# Nanobody replacements against a Microviridae nonstructural protein

The starting design is a 121-residue nanobody whose CDR2 and CDR3 loops sit against a helical surface of its target, a nonstructural protein from unclassified Microviridae. No binder here has been made or tested, and all structures and binding effects are predictions.

Target: MKLFAIMDIKSQFFLNPFAESGSVAALRGFETAVNEAKSSLHRFPDDFALFELAEFDVRTGVIKVHPSPVNLASARSVLHSQSQSMLPGLKDASRSGDEVRQ

Starting design: QVQLQESGGGLEQPGGSLRLSCATSGVISGLVNMGWYRQAPGKQRELVATFFPSGVTLYADFVEGRFTISRDNAKNTVYLQMNGLRPEDTAVYYCHADKKRGSGYQFDDYWGQGTQVTVSS

A model of the two together, with the target as the first chain:
């Protein structure tokens, strides 16, 4: 397990920390959240960044804090409007010519 | 269901190169990252490399710049170029994808069957 937090760059405060199995899980959740149109991360992508803080041993409860928070990505850097989808599946998301039939 | 099929594994000498391929098919909408994991005998499966729709990539520390993940979206194929191979790179390499489940922050893992990479000493 590792511990992460999103930093609000304007306030210079970290939001509530959270745990994930690793950096992959944290980044997939972060990019997903940034690309949800109603989220603050989407609306203000220059204001937020994801950081990795520590390792957490689930067997012992020991927290090994990194010497400094590690910046994994800014919200701007994972916002899709800056680039085309780079994964095979993202082109297919509900963009066919078929509409809801009345 | 997303389906993943690896190819390109084999036997190589130390310092050699291999290029792994992973073809994706089936219902591929909702994929949120793709990459490669490996599992050596008696070890846990570990990340090698992954990338996200934004282009953000992660590499495990042991890669040390020797491997490069890339993609061809037109062919729905992900590649792992492996250079500077070492005996400790010997493992089964699995293609992996995460797919978002619905509107929440729940994700499903999809795995290929694996391709054997063997680096002789």

Numbering is sequential along each chain. CDR2 covers target Ser23, Val24, Leu27 and Arg28 and hydrogen-bonds to Glu31, while CDR3 meets target Arg28, Thr32, Ala33 and Glu36. CDR1, CDR2 and the framework also touch the target stretch from Met86 to Leu90. Each variant is built on, and compared with, the best design so far, called the incumbent.

## 1. F52V

Binder Phe52, in CDR2, rests against target Val24, Leu27 and Arg28. If F52V were the only difference, would binding remain the same?

Result: No, predicted binding falls sharply, and no reliable pose emerges. Valine is hydrophobic but probably too short to span the surface the ring covers.

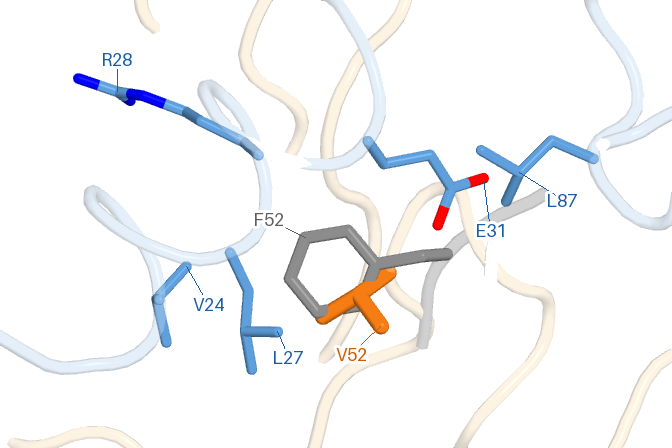
F52V beside target Val24, Leu27 and Arg28, with the old side chain gray, the new one orange and target residues blue. Here and below, any dashes link polar atoms that lie close in one sampled model; some don't hold up in repeat predictions, and the text doesn't count them.

## 2. V32I

Binder Val32, in CDR1, only grazes target Arg28, Thr32 and Leu87. Should we expect V32I to boost binding?

Result: No, expect a decline. Ile32 does press against target Arg28, so the contacts alone do not explain the loss.

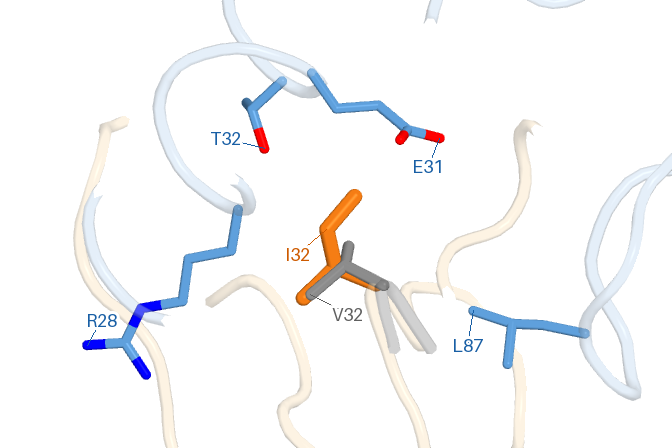
V32I with target Arg28, Glu31, Thr32 and Leu87.

## 3. S103K

Binder Ser103, in CDR3, brushes target Glu36. Is S103K harmful or helpful to the complex?

Result: Neither; it is predicted to be roughly neutral. Lys103 also only brushes target Glu36, forming no salt bridge despite the opposite charges.

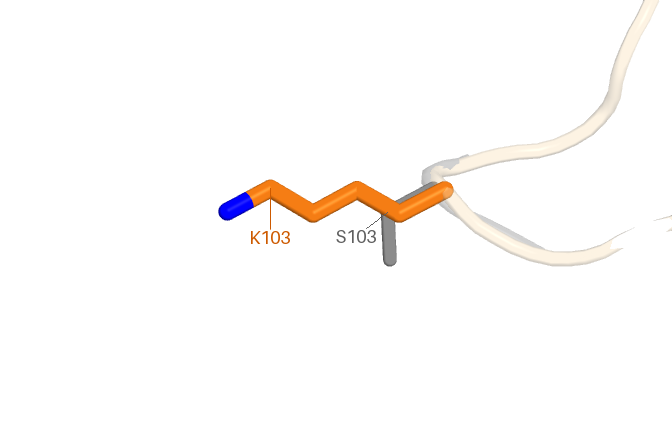
S103K, with no target residue near enough to be drawn.

## 4. G55E + Y105P

Binder Gly55, in CDR2, lightly touches target Met86. Binder Tyr105, in CDR3, lies against target Thr32 and Ala33 and hydrogen-bonds to Glu36. How would G55E + Y105P change engagement with the target?

Result: Modelled engagement weakens greatly, leaving no dependable pose. Proline removes the ring and constrains the backbone, while glutamate adds bulk and charge. Either could be responsible.

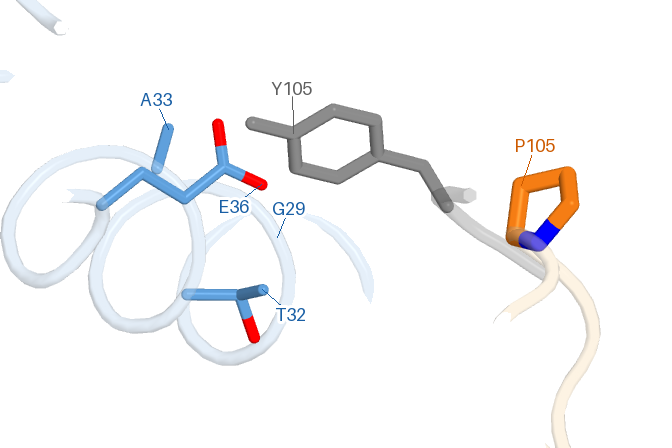
Y105P with target Gly29, Thr32, Ala33 and Glu36.

## 5. T50R

Binder Thr50, in CDR2, touches target Val24. Assume T50R is introduced: is binding predicted to drop?

Result: Yes, it is predicted to drop steeply, and the pose becomes uncertain. A long, positive side chain probably fits poorly against target Val24, with target Arg28 nearby.

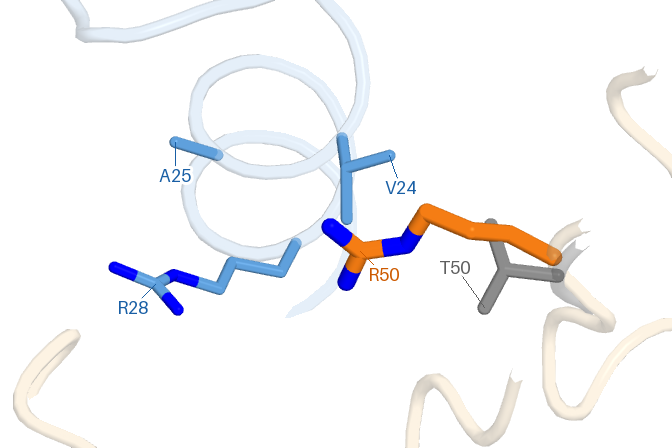
T50R with target Val24, Ala25 and Arg28.

## 6. D98N

Binder Asp98, in CDR3, sits against target Arg28 and forms a salt bridge with it. With D98N alone, would binding remain the same?

Result: No, computed binding decreases greatly, with no trustworthy pose. Asparagine keeps the size but loses the charge, suggesting that the salt bridge is an anchor.

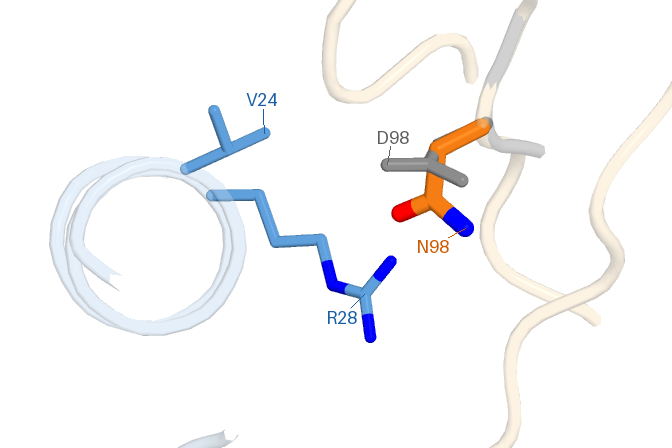
D98N with target Val24 and Arg28.

## 7. L31P

Binder Leu31, in CDR1, skims target Leu87 and Leu90. Should we expect L31P to boost binding?

Result: No, expect a large decline. The complex has no reliable pose. Such light contacts explain little, but proline may distort CDR1.

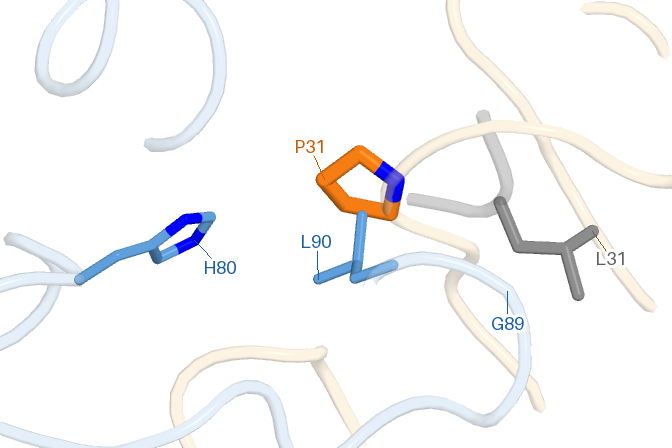
L31P with target His80, Gly89 and Leu90.

## 8. P53K

Binder Pro53, in CDR2, contacts target His80, Leu87 and Leu90, and its backbone hydrogen-bonds to that of target Met86. Is P53K harmful or helpful?

Result: It is predicted to be helpful, and this variant becomes the incumbent. The pose shifts, and Lys53 retains only target His80. Binder Met34 leaves target Leu87, while binder Val32 settles against target Arg28 and binder Val56 against target Ser77. Removing proline may let CDR2 seat better on the helices.

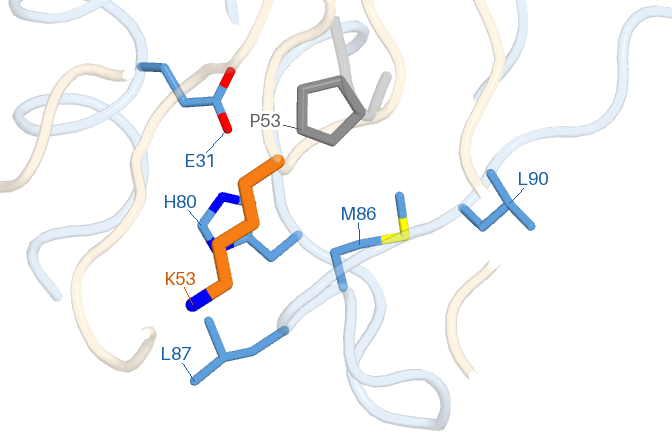
P53K with target His80, Met86, Leu87 and Leu90.

## 9. F51V

Binder Phe51, in CDR2, touches target Leu87 in the starting design but has no steady contact in the incumbent. How would F51V change engagement?

Result: It strengthens predicted engagement and is carried forward with P53K. The pose shifts again, though Val51 makes no steady contact either. The benefit is presumably indirect, perhaps through the shape of CDR2.

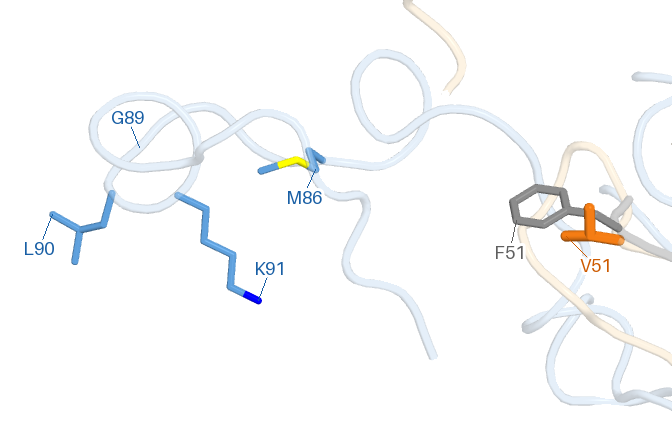
F51V with target Met86, Gly89, Leu90 and Lys91.

## 10. Y105F

Binder Tyr105 lies against target Thr32, Ala33 and Glu36, hydrogen-bonding to the last. Assume Y105F is introduced: is binding predicted to drop?

Result: No, it is predicted to stay about level, and the incumbent keeps tyrosine. Phe105 still covers target Thr32 and Ala33. The hydrogen bond disappears, but binder Lys100 gains a salt bridge to target Glu36, which may compensate.

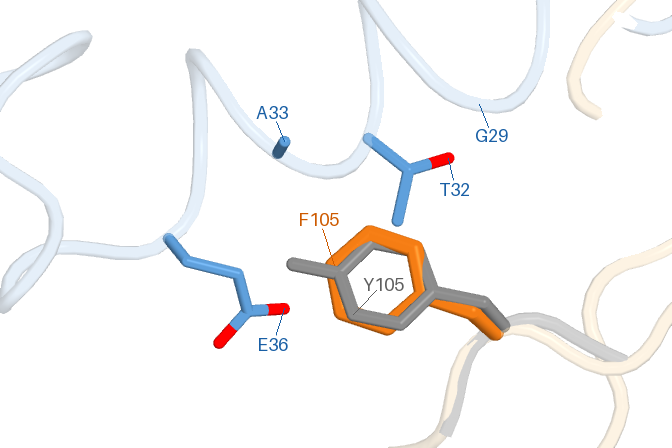
Y105F with target Thr32, Ala33 and Glu36.

## 11. M34R + D109E

Binder Met34, in CDR1, now has no steady target contact, while binder Asp109, in CDR3, forms a salt bridge with target Arg28. With M34R + D109E, would binding remain the same?

Result: No, predicted binding increases, and both replacements join the incumbent. The pose shifts, Arg34 finds no steady partner, and Glu109 only grazes target Arg28. These contacts do not explain the gain, and neither replacement can be credited alone.

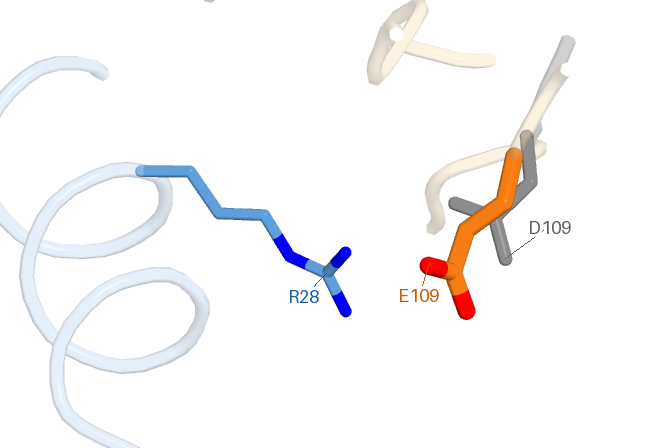
D109E with target Arg28.

## 12. F52L + F107L

Binder Phe52 covers target Val24, Leu27 and Arg28, and binder Phe107, in CDR3, covers target Arg28 and Gly29. Should we expect F52L + F107L to boost binding?

Result: No, expect a steep decline, with no convincing pose. Leucine lacks the flat aromatic face that can lie along an arginine. That reading agrees with F52V, although the two replacements are not separated here.

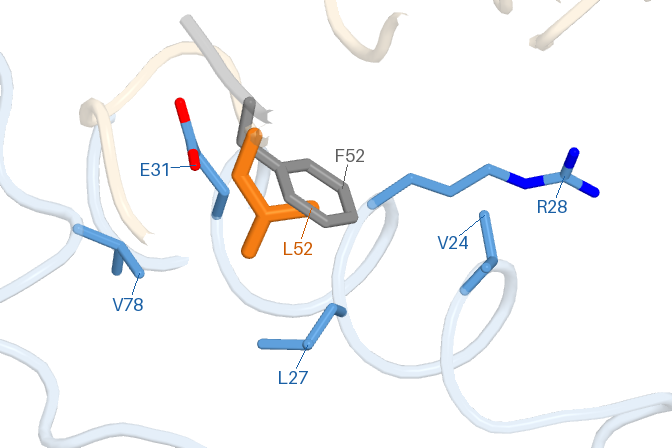
F52L with target Val24, Leu27 and Arg28.

## 13. N33L

Binder Asn33, in CDR1, makes only glancing contact with target Val24 and Arg28. Is N33L harmful or helpful?

Result: It is predicted to be very harmful. The pose shifts, and Leu33 has no steady contact. Binder Val32 loses target Arg28, and binder Leu58 loses target Leu27. Binder Arg34 meets target Arg28 and forms a salt bridge with target Glu31, and binder Glu109 forms one with target Arg28. These gains apparently cannot offset the disturbed packing.

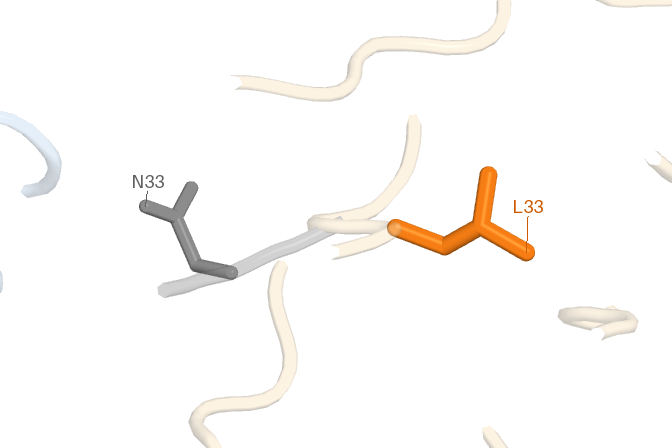
N33L, with no target residue near enough to be drawn.

## 14. E109V

Binder Glu109 sits at the fringe of target Arg28. How would E109V change engagement?

Result: It weakens predicted engagement. Val109 touches target Arg28 just as lightly, so the cost may lie in losing a negative charge near the arginine.

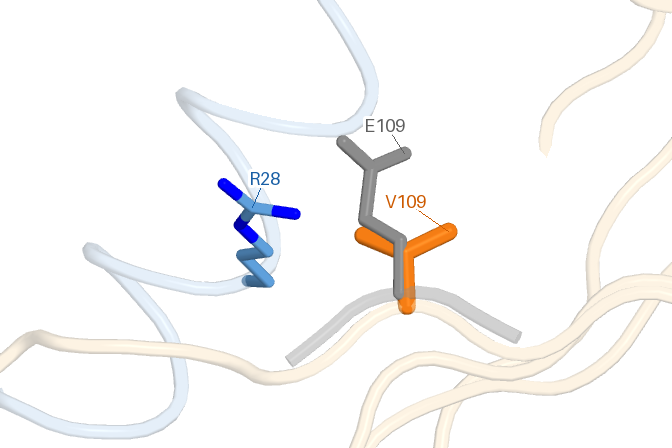
E109V with target Arg28.

## 15. K53R + L58K

In CDR2, binder Lys53 contacts target His80, and binder Leu58 rests on target Ser23, Val24 and Leu27. Assume K53R + L58K is introduced: is binding predicted to drop?

Result: Yes, it is predicted to drop greatly. The binder adopts a different pose, with Arg53 against target Phe13 and Lys58 in a salt bridge with target Asp47. Placing a charge on the largely hydrophobic Leu58 patch is a plausible cause, but K53R may contribute.

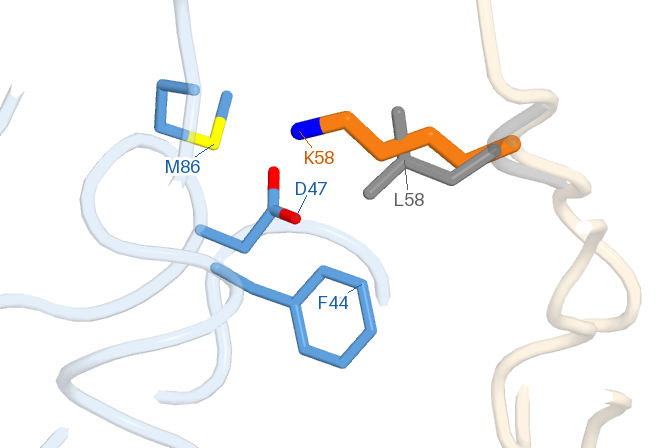
L58K with target Phe44, Asp47 and Met86.

## 16. F107E

Binder Phe107 lies against target Arg28 and Gly29. If F107E were the only difference, would binding remain the same?

Result: No, predicted binding falls sharply, and no reliable pose remains. Glutamate could in principle pair with target Arg28, but this position seems to need the ring's broad surface.

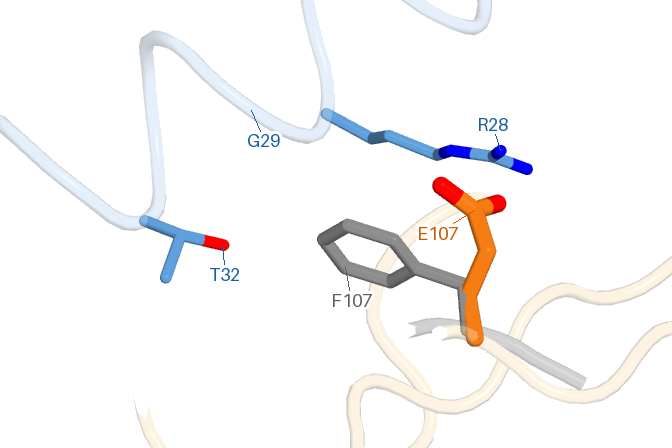
F107E with target Arg28, Gly29 and Thr32.

## What this target wants

The best design is variant 11, carrying M34R + F51V + P53K + D109E. It is predicted to bind far better than the start, with moderate confidence in the modelled interface.

Final design: QVQLQESGGGLEQPGGSLRLSCATSGVISGLVNRGWYRQAPGKQRELVATVFKSGVTLYADFVEGRFTISRDNAKNTVYLQMNGLRPEDTAVYYCHADKKRGSGYQFDEYWGQGTQVTVSS

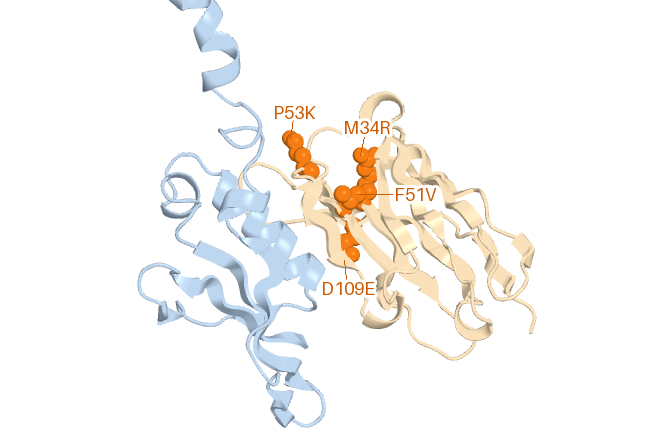
The final complex, with the target pale blue, the binder pale orange and side chains that differ from the start as orange spheres.

The predictions favor surrounding target Arg28 with aromatic rings at binder positions 52 and 107, a negative charge at 98 and valine at 32. An acidic residue at binder position 109 is preferred to valine. The patch around target Val24 and Leu27 appears to suit uncharged partners, supplied by binder Leu47, Thr50, Phe52 and Leu58.

Around this core, binder Ser54 hydrogen-bonds to target Glu31, and binder Lys100 pairs with target Glu36, though neither is varied. Binder Val56 meets target Ser77 and Val78. Tyrosine or phenylalanine at binder position 105 serves to cover target Thr32 and Ala33. Lysine at 53, against target His80, and valine at 51 are favored, probably for how they seat CDR2.

The predictions argue against shrinking Phe52, neutralizing Asp98, putting arginine at 50 or glutamate at 107, and introducing Pro31, Ile32 or Leu33 in CDR1. They also give no reason to trade the packing on the target's helices for extra salt bridges.